Designing a Minibinder Against YxlF

The binder covers a stretch of target surface where the edge of a β-sheet runs alongside helices, with loops at either end. The target is YxlF, a putative ABC transporter ATP-binding protein from Thomasclavelia ramosa, and the binder is a 66-residue miniprotein that approaches it with three strands and a helix. None of these binders has been made or assayed, so every structure and binding effect is a computed prediction.

Target sequence: MIESPAFYPNLSAYDNLKYYCILKGIIDRHKIEEVLEKVKLNNTGKKKFKQFSLGMKQRLGIALVILNNPDFIILDEPINGLDPLGISEIRETLLQLQQENITILISSHILSELYLVANKFGILEGGKIVKELSKEQLDNECSHCLLLKVNDIKKASVLLEEELKTANYKVLNDQEIRLYDYLDAQHIVSKAIVEKGIELYAISEIGVSLEEYFKNIIRDGE

Starting binder: MKVEVTIRIFREDDFLAAEVTLNRSGRTIEIIIFADDPEEQDRRLARTVRVAKSIFEELDRRDAAQ

The two are predicted to dock like this:
Amino acid sequence: MIESPAFYPNLSAYDNLKYYCILKGIIDRHKIEEVLEKVKLNNTGKKKFKQFSLGMKQRLGIALVILNNPDFIILDEPINGLDPLGISEIRETLLQLQQENITILISSHILSELYLVANKFGILEGGKIVKELSKEQLDNECSHCLLLKVNDIKKASVLLEEELKTANYKVLNDQEIRLYDYLDAQHIVSKAIVEKGIELYAISEIGVSLEEYFKNIIRDGE
Amino acid sequence: MKVEVTIRIFREDDFLAAEVTLNRSGRTIEIIIFADDPEEQDRRLARTVRVAKSIFEELDRRDAAQ
């Protein structure tokens, strides 16, 4: 069955969802406020849908799909066409929804954004899942990073945060750090480590980009 | 078992989306597709409905295994 209503341009987020509650037979009006809070539209007041940014319009669409407490939601390209602020707002919405008891399947051609929100990854070919990976497995197989081997992890970690202004790293053991920043500037990292009196046993670039990794999996399926 | 499908199309200037609700035996899958143009929306709608039906099949298998 196909129905073609639209969001009403002259109605608020609340009033649009109220209309859809009536259509879907949802009686609990507290659900509207709850859903608006989850998508961060709870403070839009009387602002009309026609005055929403594209990102706000897309978040209202997400609100509509969670309105009836579904078992699954599928978001197909939820950040497509958005500017950086809009992408950030959707990312925050998705991370908040992840904390709820809702199963979410997301597609995106912007792989770096998908990586930030998903905890499990599936690769589809011909409508079938050809590979499934946890975030940890994906990190191990394709995360492009600098591997640092040093004598003093504590000093190195302080250096990274205080002097190089990055927290984007992971300590693997008492001698190894994976650094996910400075990939094109490892000479800055090595210089800073040595100047601080830390013994640097090795610095190397490891892993492949997400894009290269996904391309290799598709080629292997051929 | 039959799957009940409802499709709603949203078009407002820069906003083009399709909402799909699939129901089967008390389980609900909600889909929203954000597209740049109607032809792309139609293609992705067909693909995504197929994915949703596969999800129902997997849920049925997991329920039977319990």
């Amino acid at each position: 069955m196909i129905e073609s209503p639209a969001f009403y341009p002259n109605l608020s987020a609340y009033d649009n969802l109220k209309y859809y509650c009536i259509l879907k037979g949802i009686i609990d009006r507290h659900k509207i406020e709850e859903v608006l809070e989850k998508v961060k539209l709870n403070n839009t007041g009387k602002k009309k849908f026609k005055q929403f940014s594209l990102g706000m319009k897309q978040r209202l669409g997400i609100a509509l799909v969670i309105l009836n407490n579904p078992d699954f939601i599928i978001l197909d390209e939820p950040i497509n066409g958005l500017d950086p602020l809009g992408i950030s707002e959707i990312r925050e919405t998705l991370l908040q929804l992840q904390q709820e008891n809702i199963t979410i399947l997301i597609s995106s051609h912007i792989l770096s954004e998908l990586y930030l929100v998903a905890n499990k990854f599936g690769i589809l070919e011909g409508g079938k899942i050809v590979k499934e990976l946890s975030k940890e497995q994906l990190d191990n197989e394709c995360s492009h990073c600098l591997l640092l081997k040093v004598n003093d992890i504590k000093k190195a970690s302080v250096l990274l945060e205080e002097e190089l202004k990055t927290a984007n790293y992971k300590v693997l053991n008492d001698q190894e750090i994976r650094l996910y920043d400075y990939l094109d500037a490892q000479h800055i990292v090595s210089k800073a480590i040595v100047e601080k009196g830390i013994e640097l046993y090795a610095i190397s670039e490891i892993g492949v980009s997400l894009e290269e990794y996904f391309k290799n999996i598709i080629r292997d399926g051929e | 078992m039959k799957v009940e499908v409802t499709i709603r199309i949203f078009r407002e200037d820069d906003f083009l989306a399709a909402e799909v609700t699939l129901n089967r035996s008390g389980r609900t899958i909600e889909i929203i597709i954000f597209a740049d143009d109607p032809e792309e929306q139609d293609r992705r709608l067909a693909r995504t409905v197929r994915v949703a039906k596969s999800i129902f099949e997997e849920l049925d298998r997991r329920d039977a295994a319990q």

Mutations are always in the binder. Each mutant is built on, and compared with, the best design so far, called the incumbent.

1. Val51, on the binder's helix, only grazes target Ile74 and Leu105. With Val51Phe, is binding tightened or loosened? Prediction: tightened, by the look of it. Phe51 packs against both residues, although binder Arg47 loses its salt bridge to target Asp76. The larger ring probably fills hydrophobic space that valine leaves empty. This mutant becomes the incumbent.

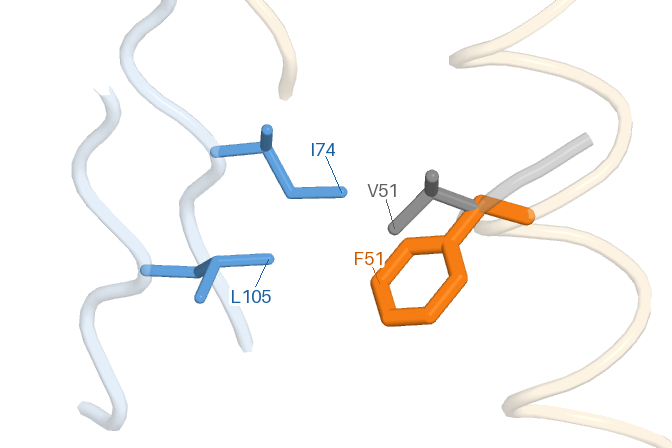
Val51Phe beside target Ile74 and Leu105, with the old side chain gray, the new one orange and target residues blue, as in all the close-ups. Dashes in these pictures mark polar contacts in a single prediction; some don't hold up in repeat predictions, and the text doesn't count them.

2. Binder Ile32, on the third strand, rests on target Gly61 and Val65 while its backbone hydrogen-bonds to target Ile74 and Asp76. Does Ile32Leu reduce affinity? Prediction: yes, affinity seems to decrease. Leucine keeps these contacts and also reaches target Ile62 and Leu75, but binder Phe34 loses Ile62, and binder Glu12 loses target Pro9 and Phe49. In this setting, leucine may gain its packing at a neighbor's expense. Ile32 stays.

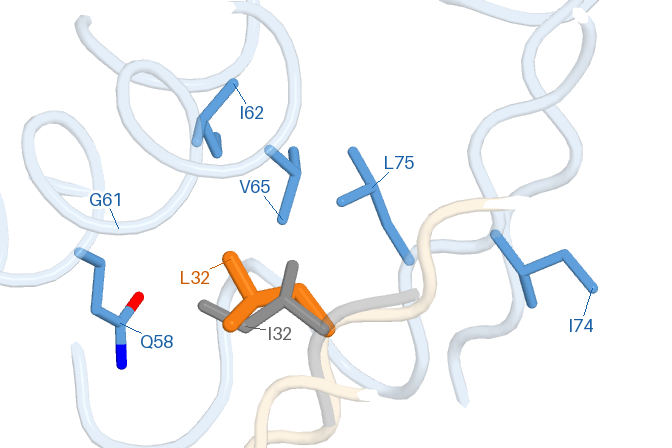
Ile32Leu with target Gly61, Ile62, Val65 and Leu75.

3. On the same strand, binder Glu30 forms a salt bridge with target Lys24 and lies against target Val65 and Pro70. Would Glu30Lys bind any differently from the incumbent? Prediction: no, essentially no differently. The salt bridge goes, while the packing and the backbone bonds to target Phe72 and Ile74 remain. Since reversing the charge has so little effect, that bridge probably contributes little. The mutation is not kept.

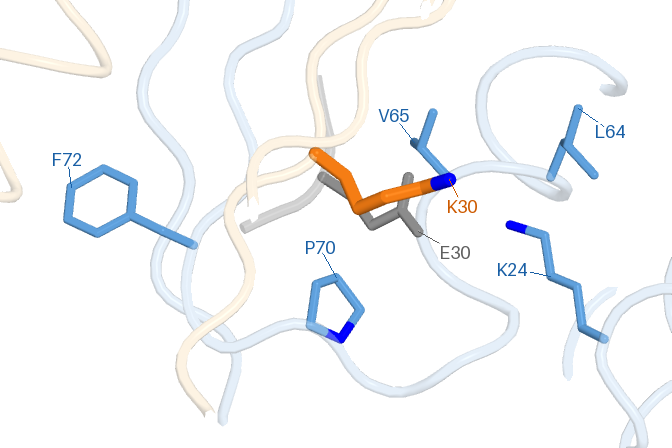
Glu30Lys with target Lys24, Val65 and Pro70.

4. Binder Ile7, on the first strand, leans on target Ile2. Would Ile7Val outcompete the incumbent? Prediction: plausibly not; they look evenly matched. The shorter valine hardly reaches Ile2, which suggests that this side-chain contact matters little. Ile7 stays.

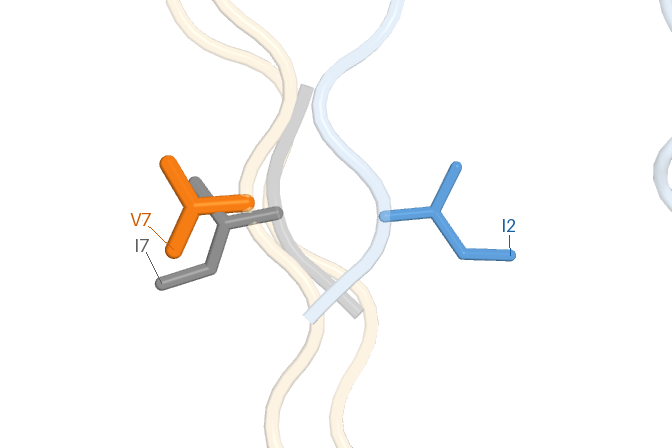
Ile7Val beside target Ile2.

5. Binder Glu19, on the second strand, pairs with target Lys24 and touches target Leu64. Binder Ile32 sits on target Gly61 and Val65, and binder Phe34 covers target Gln58, Ile62, Glu77 and Pro78. Is it true that Glu19Asp + Ile32Met + Phe34Ser would impair recognition? Prediction: true, and severely. Asp19 loses the salt bridge, and Met32 trades Val65 for target Gln58 and Ile62. Ser34 hydrogen-bonds to Gln58 but gives up all the ring's packing. That uncovered surface is a plausible cause, though the three mutations cannot be judged separately. None is kept.

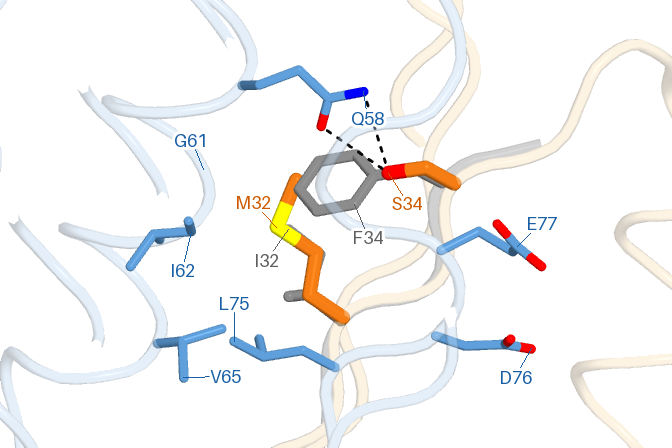
Ile32Met and Phe34Ser with target Gln58, Gly61, Ile62, Val65 and Glu77.

6. Binder Phe51 is seated against target Ile74 and Leu105. Does Phe51Tyr improve binding? Prediction: no, it makes binding worse. Tyr51 leaves both residues for target Gly127, and binder Thr48 also loses its contact with Ile74. The hydrophobic patch probably has no good place for a hydroxyl, so the ring settles elsewhere. Phe51 stays.

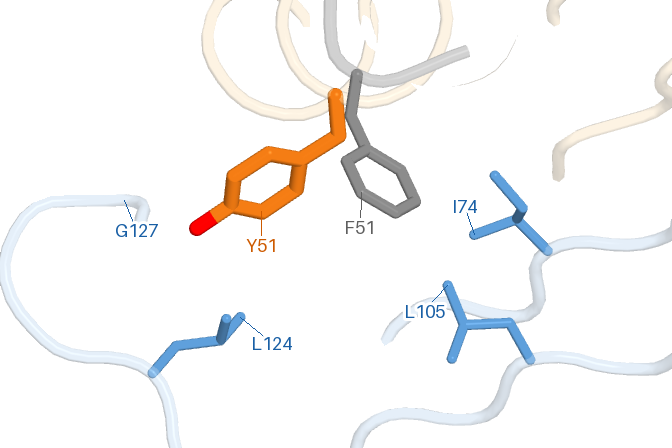
Phe51Tyr with target Ile74, Leu105, Leu124 and Gly127.

7. Return to binder Glu30, with its salt bridge to target Lys24 and its packing on target Val65 and Pro70. With Glu30Tyr, is binding tightened or loosened? Prediction: tightened, it appears. Tyr30 gives up Lys24 and Val65, lies against target Asn68 and Pro70, and preserves the backbone pairing. Nearby, binder Ile32 gains target Leu75. A broad ring seems to suit this surface better than a flexible chain of either charge. This mutant becomes the incumbent.

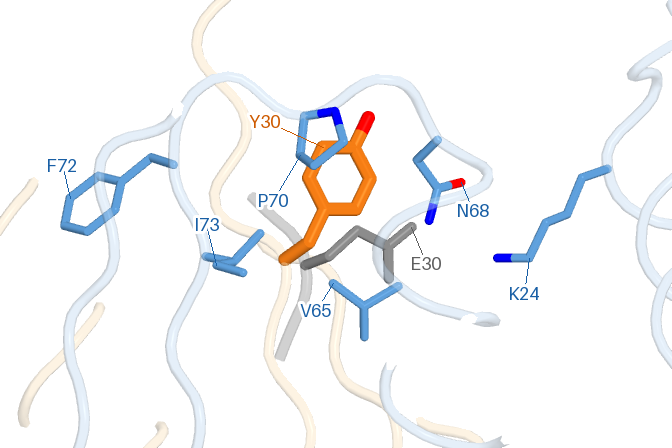
Glu30Tyr with target Lys24, Val65, Asn68 and Pro70.

8. With Tyr30 in place, binder Ile32 touches target Gly61, Val65 and Leu75. Does Ile32Leu reduce affinity here? Prediction: yes, affinity seems to fall. Leucine again picks up target Ile62, and binder Phe34 again loses it. The repetition suggests that the two side chains compete for the same spot in this pose. Ile32 stays.

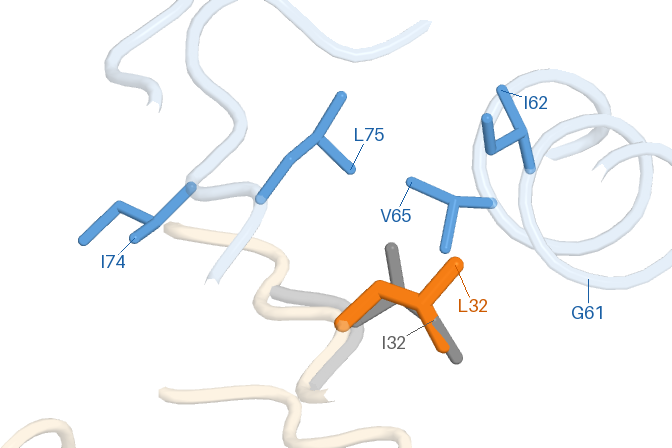
Ile32Leu with target Gly61, Ile62, Val65 and Leu75.

9. Thr48, on the binder's helix, hydrogen-bonds to target Asp76. Would Thr48Tyr bind any differently from the incumbent? Prediction: yes, more weakly. Tyr48 retains a hydrogen bond to Asp76 and packs on both it and target Ile74, but binder Arg44 loses a salt bridge to target Glu77. The bulky ring may disturb nearby polar contacts enough to cancel its own gains, or more. Thr48 stays.

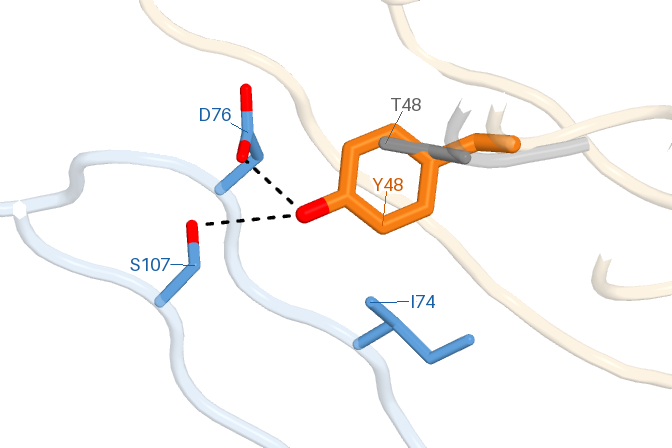
Thr48Tyr with target Ile74, Asp76 and Ser107.

10. Binder Asp14, in a loop, pairs with target Lys57, and binder Glu19 with target Lys24. Binder Phe34 covers target Gln58, Ile62, Glu77 and Pro78. Would Asp14Glu + Glu19Lys + Phe34Glu outcompete the incumbent? Prediction: no, plausibly it would lose by a wide margin. The modelled binder has no reliable placement, so no new contacts can be described. Lys19 might repel target Lys24, and Glu34 would replace a ring with a negative charge near target Glu77, but neither effect is isolated. All three mutations are dropped.

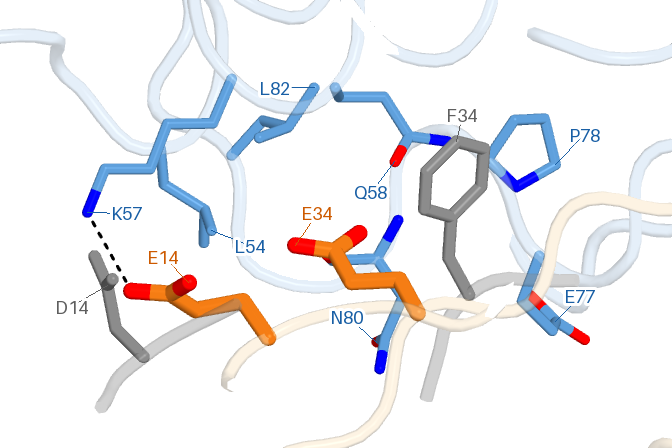
Phe34Glu and Asp14Glu with target Leu54, Lys57, Gln58, Glu77 and Pro78.

11. Binder Glu12, on the first strand, just brushes target Ala6, Phe7 and Pro9. On the third strand, binder Thr28 skims target Phe72, and binder Ile32 rests on target Gly61, Val65 and Leu75. Is it true that Glu12Ser + Thr28Val + Ile32Leu would impair recognition? Prediction: not true; recognition would improve. Ser12 settles against Phe7, Val28 remains only lightly in touch with Phe72, and Leu32 exchanges Gly61 for target Ile62. Elsewhere, binder Ile7 and Ile9 form backbone hydrogen bonds with target Ile2, and Ile9 also with target Ser4.

This new strand pairing may explain the gain, despite some lost packing by binder Phe10 and Phe15. A small serine could let the strands approach, but no single mutation can take the credit. Leu32, unfavorable on its own, may be helpful in this company or merely tolerated. All three pass into the new incumbent.

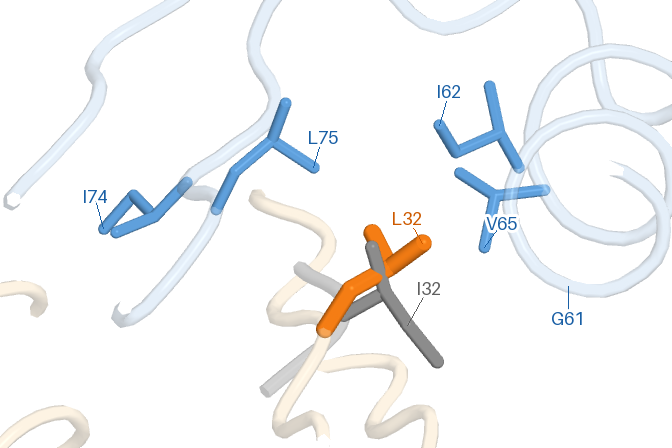
Ile32Leu with target Gly61, Ile62, Val65 and Leu75.

12. In this incumbent, binder Thr48 packs against target Ile74. Does Thr48Tyr improve binding? Prediction: no, it is roughly neutral. Tyr48 keeps Ile74, packs on target Asp76, and hydrogen-bonds to Asp76 and target Ser107. Meanwhile Asp76 loses its packing with binder Ile33, its backbone's hydrogen bond with binder Arg44, and its salt bridge with binder Arg47. The ring appears to replace existing interactions with others of similar worth. Thr48 stays.

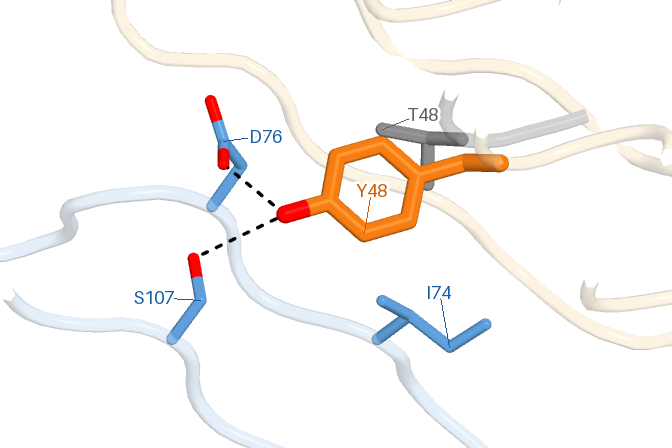
Thr48Tyr with target Ile74, Asp76 and Ser107.

13. Binder Ile33, on the third strand, lies against target Asp76. With Ile33Val, is binding tightened or loosened? Prediction: greatly loosened, by the look of it. Val33 still touches Asp76, so the local contacts do not explain the result. Farther away, binder Ile7 and Ile9 lose their backbone bonds to target Ile2, and Ile9 loses target Met1. Perhaps isoleucine's extra carbon supports the binder shape that allows this pairing. Ile33 stays.

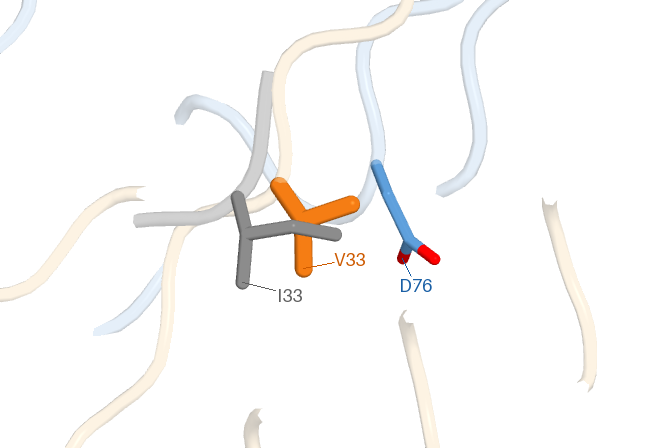
Ile33Val beside target Asp76.

14. Binder Tyr30 now spreads across target Val65, Asn68, Pro70 and Ile73. Does Tyr30Trp reduce affinity? Prediction: no, affinity seems steady. Trp30 holds on to Val65, Asn68 and the backbone pairing, while letting go of Pro70 and Ile73. The site seems to accept either large ring, with no special need for the hydroxyl. Tyr30 stays.

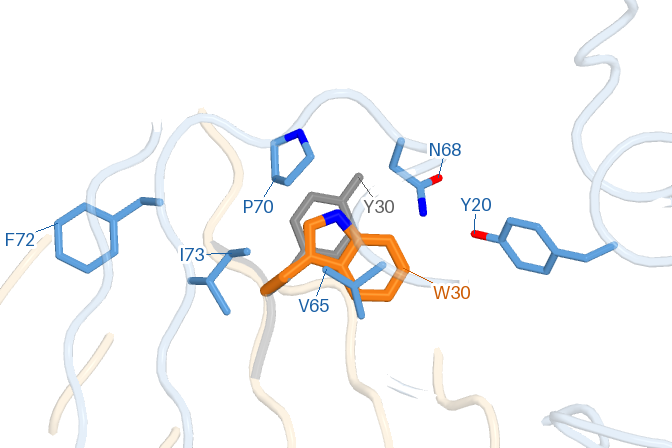
Tyr30Trp with target Val65, Asn68, Pro70 and Ile73.

15. Binder Arg8, on the first strand, packs against target Ile2 and sits close to the like charge of target Lys24. Would Arg8Asn bind any differently from the incumbent? Prediction: yes, far more weakly. Asn8 touches target Pro5 instead, and binder Ile7 and Ile9 lose their backbone bonds to Ile2. Arginine's long chain may help hold the target's N-terminal segment in place, and asparagine is generally less suited to β-strands. Either effect could outweigh relief from charge repulsion. Arg8 stays.

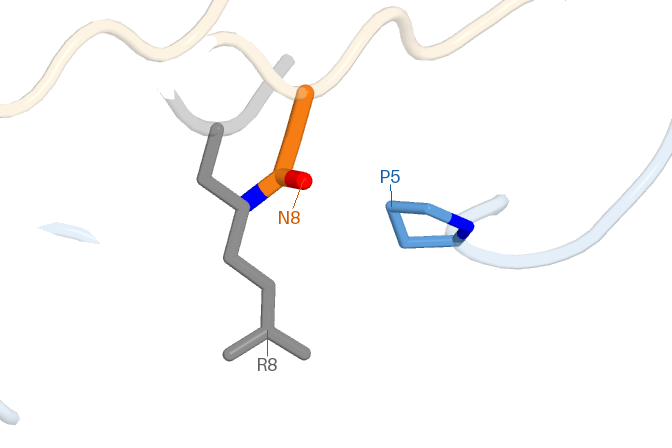
Arg8Asn near target Pro5, with the old binder laid onto the new pose.

16. In its loop, binder Asp14 touches target Leu54 and forms a salt bridge with target Lys57. Would Asp14Glu outcompete the incumbent? Prediction: plausibly not; the two look level. Glu14 keeps both interactions and adds packing on Lys57, so either acid seems able to reach that flexible lysine. This also suggests that Asp14Glu is not the main problem in mutant 10. Asp14 stays.

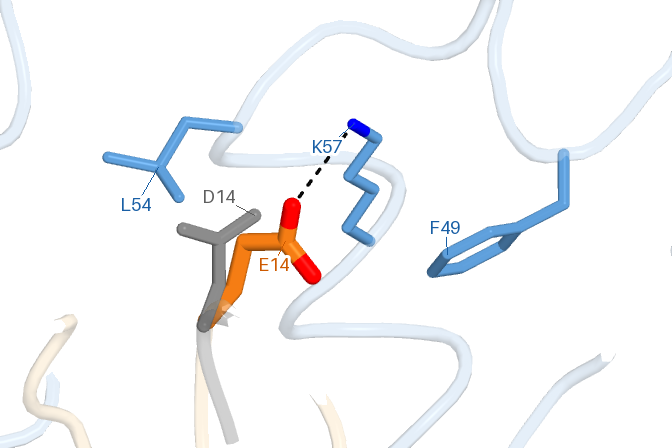
Asp14Glu with target Phe49, Leu54 and Lys57.

The best design overall is mutant 11, which differs from the start by Glu12Ser + Thr28Val + Glu30Tyr + Ile32Leu + Val51Phe. It is predicted to bind far better than the starting binder, and its interface is modelled with confidence.

Final binder: MKVEVTIRIFRSDDFLAAEVTLNRSGRVIYILIFADDPEEQDRRLARTVRFAKSIFEELDRRDAAQ

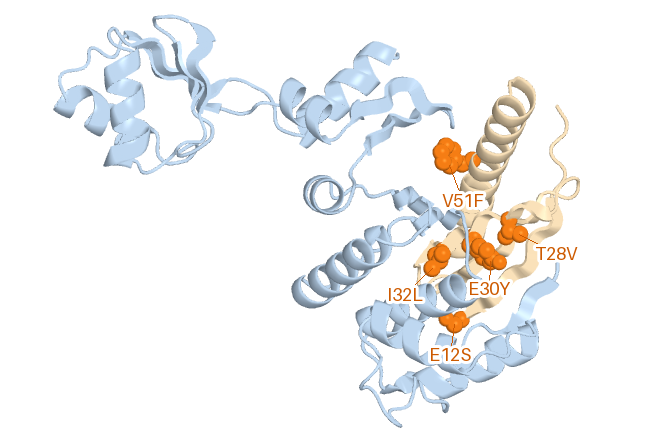
The whole final complex, with the target pale blue, the binder pale orange and the side chains that differ from the start as orange spheres.

What, then, does this target want? The predictions favor backbone pairing in two places. Binder positions 30 and 32 pair with target Phe72, Ile74 and Asp76, while binder positions 7, 9 and 11 pair with target Ile2, Ser4 and Ala6. They favor keeping binder Arg8 and Ile33, since the shorter replacements tried at each disrupt the N-terminal pairing.

Around these strands, the predictions favor phenylalanine at binder position 51, against target Leu105 and its hydrophobic neighbors, and tyrosine or tryptophan at 30, over target Val65 and Asn68. Binder position 32 suits a branched hydrophobic residue, with leucine favored only as part of the combination with Ser12 and Val28. Either acid serves at binder position 14, opposite target Lys57. Binder Phe34 and Glu19 look worth keeping, although they are changed only in combinations.

The predictions argue against tyrosine at binder position 51, added bulk at 48, asparagine at 8 and valine at 33, and against making 34 polar while also disrupting the salt bridge from 19 to target Lys24.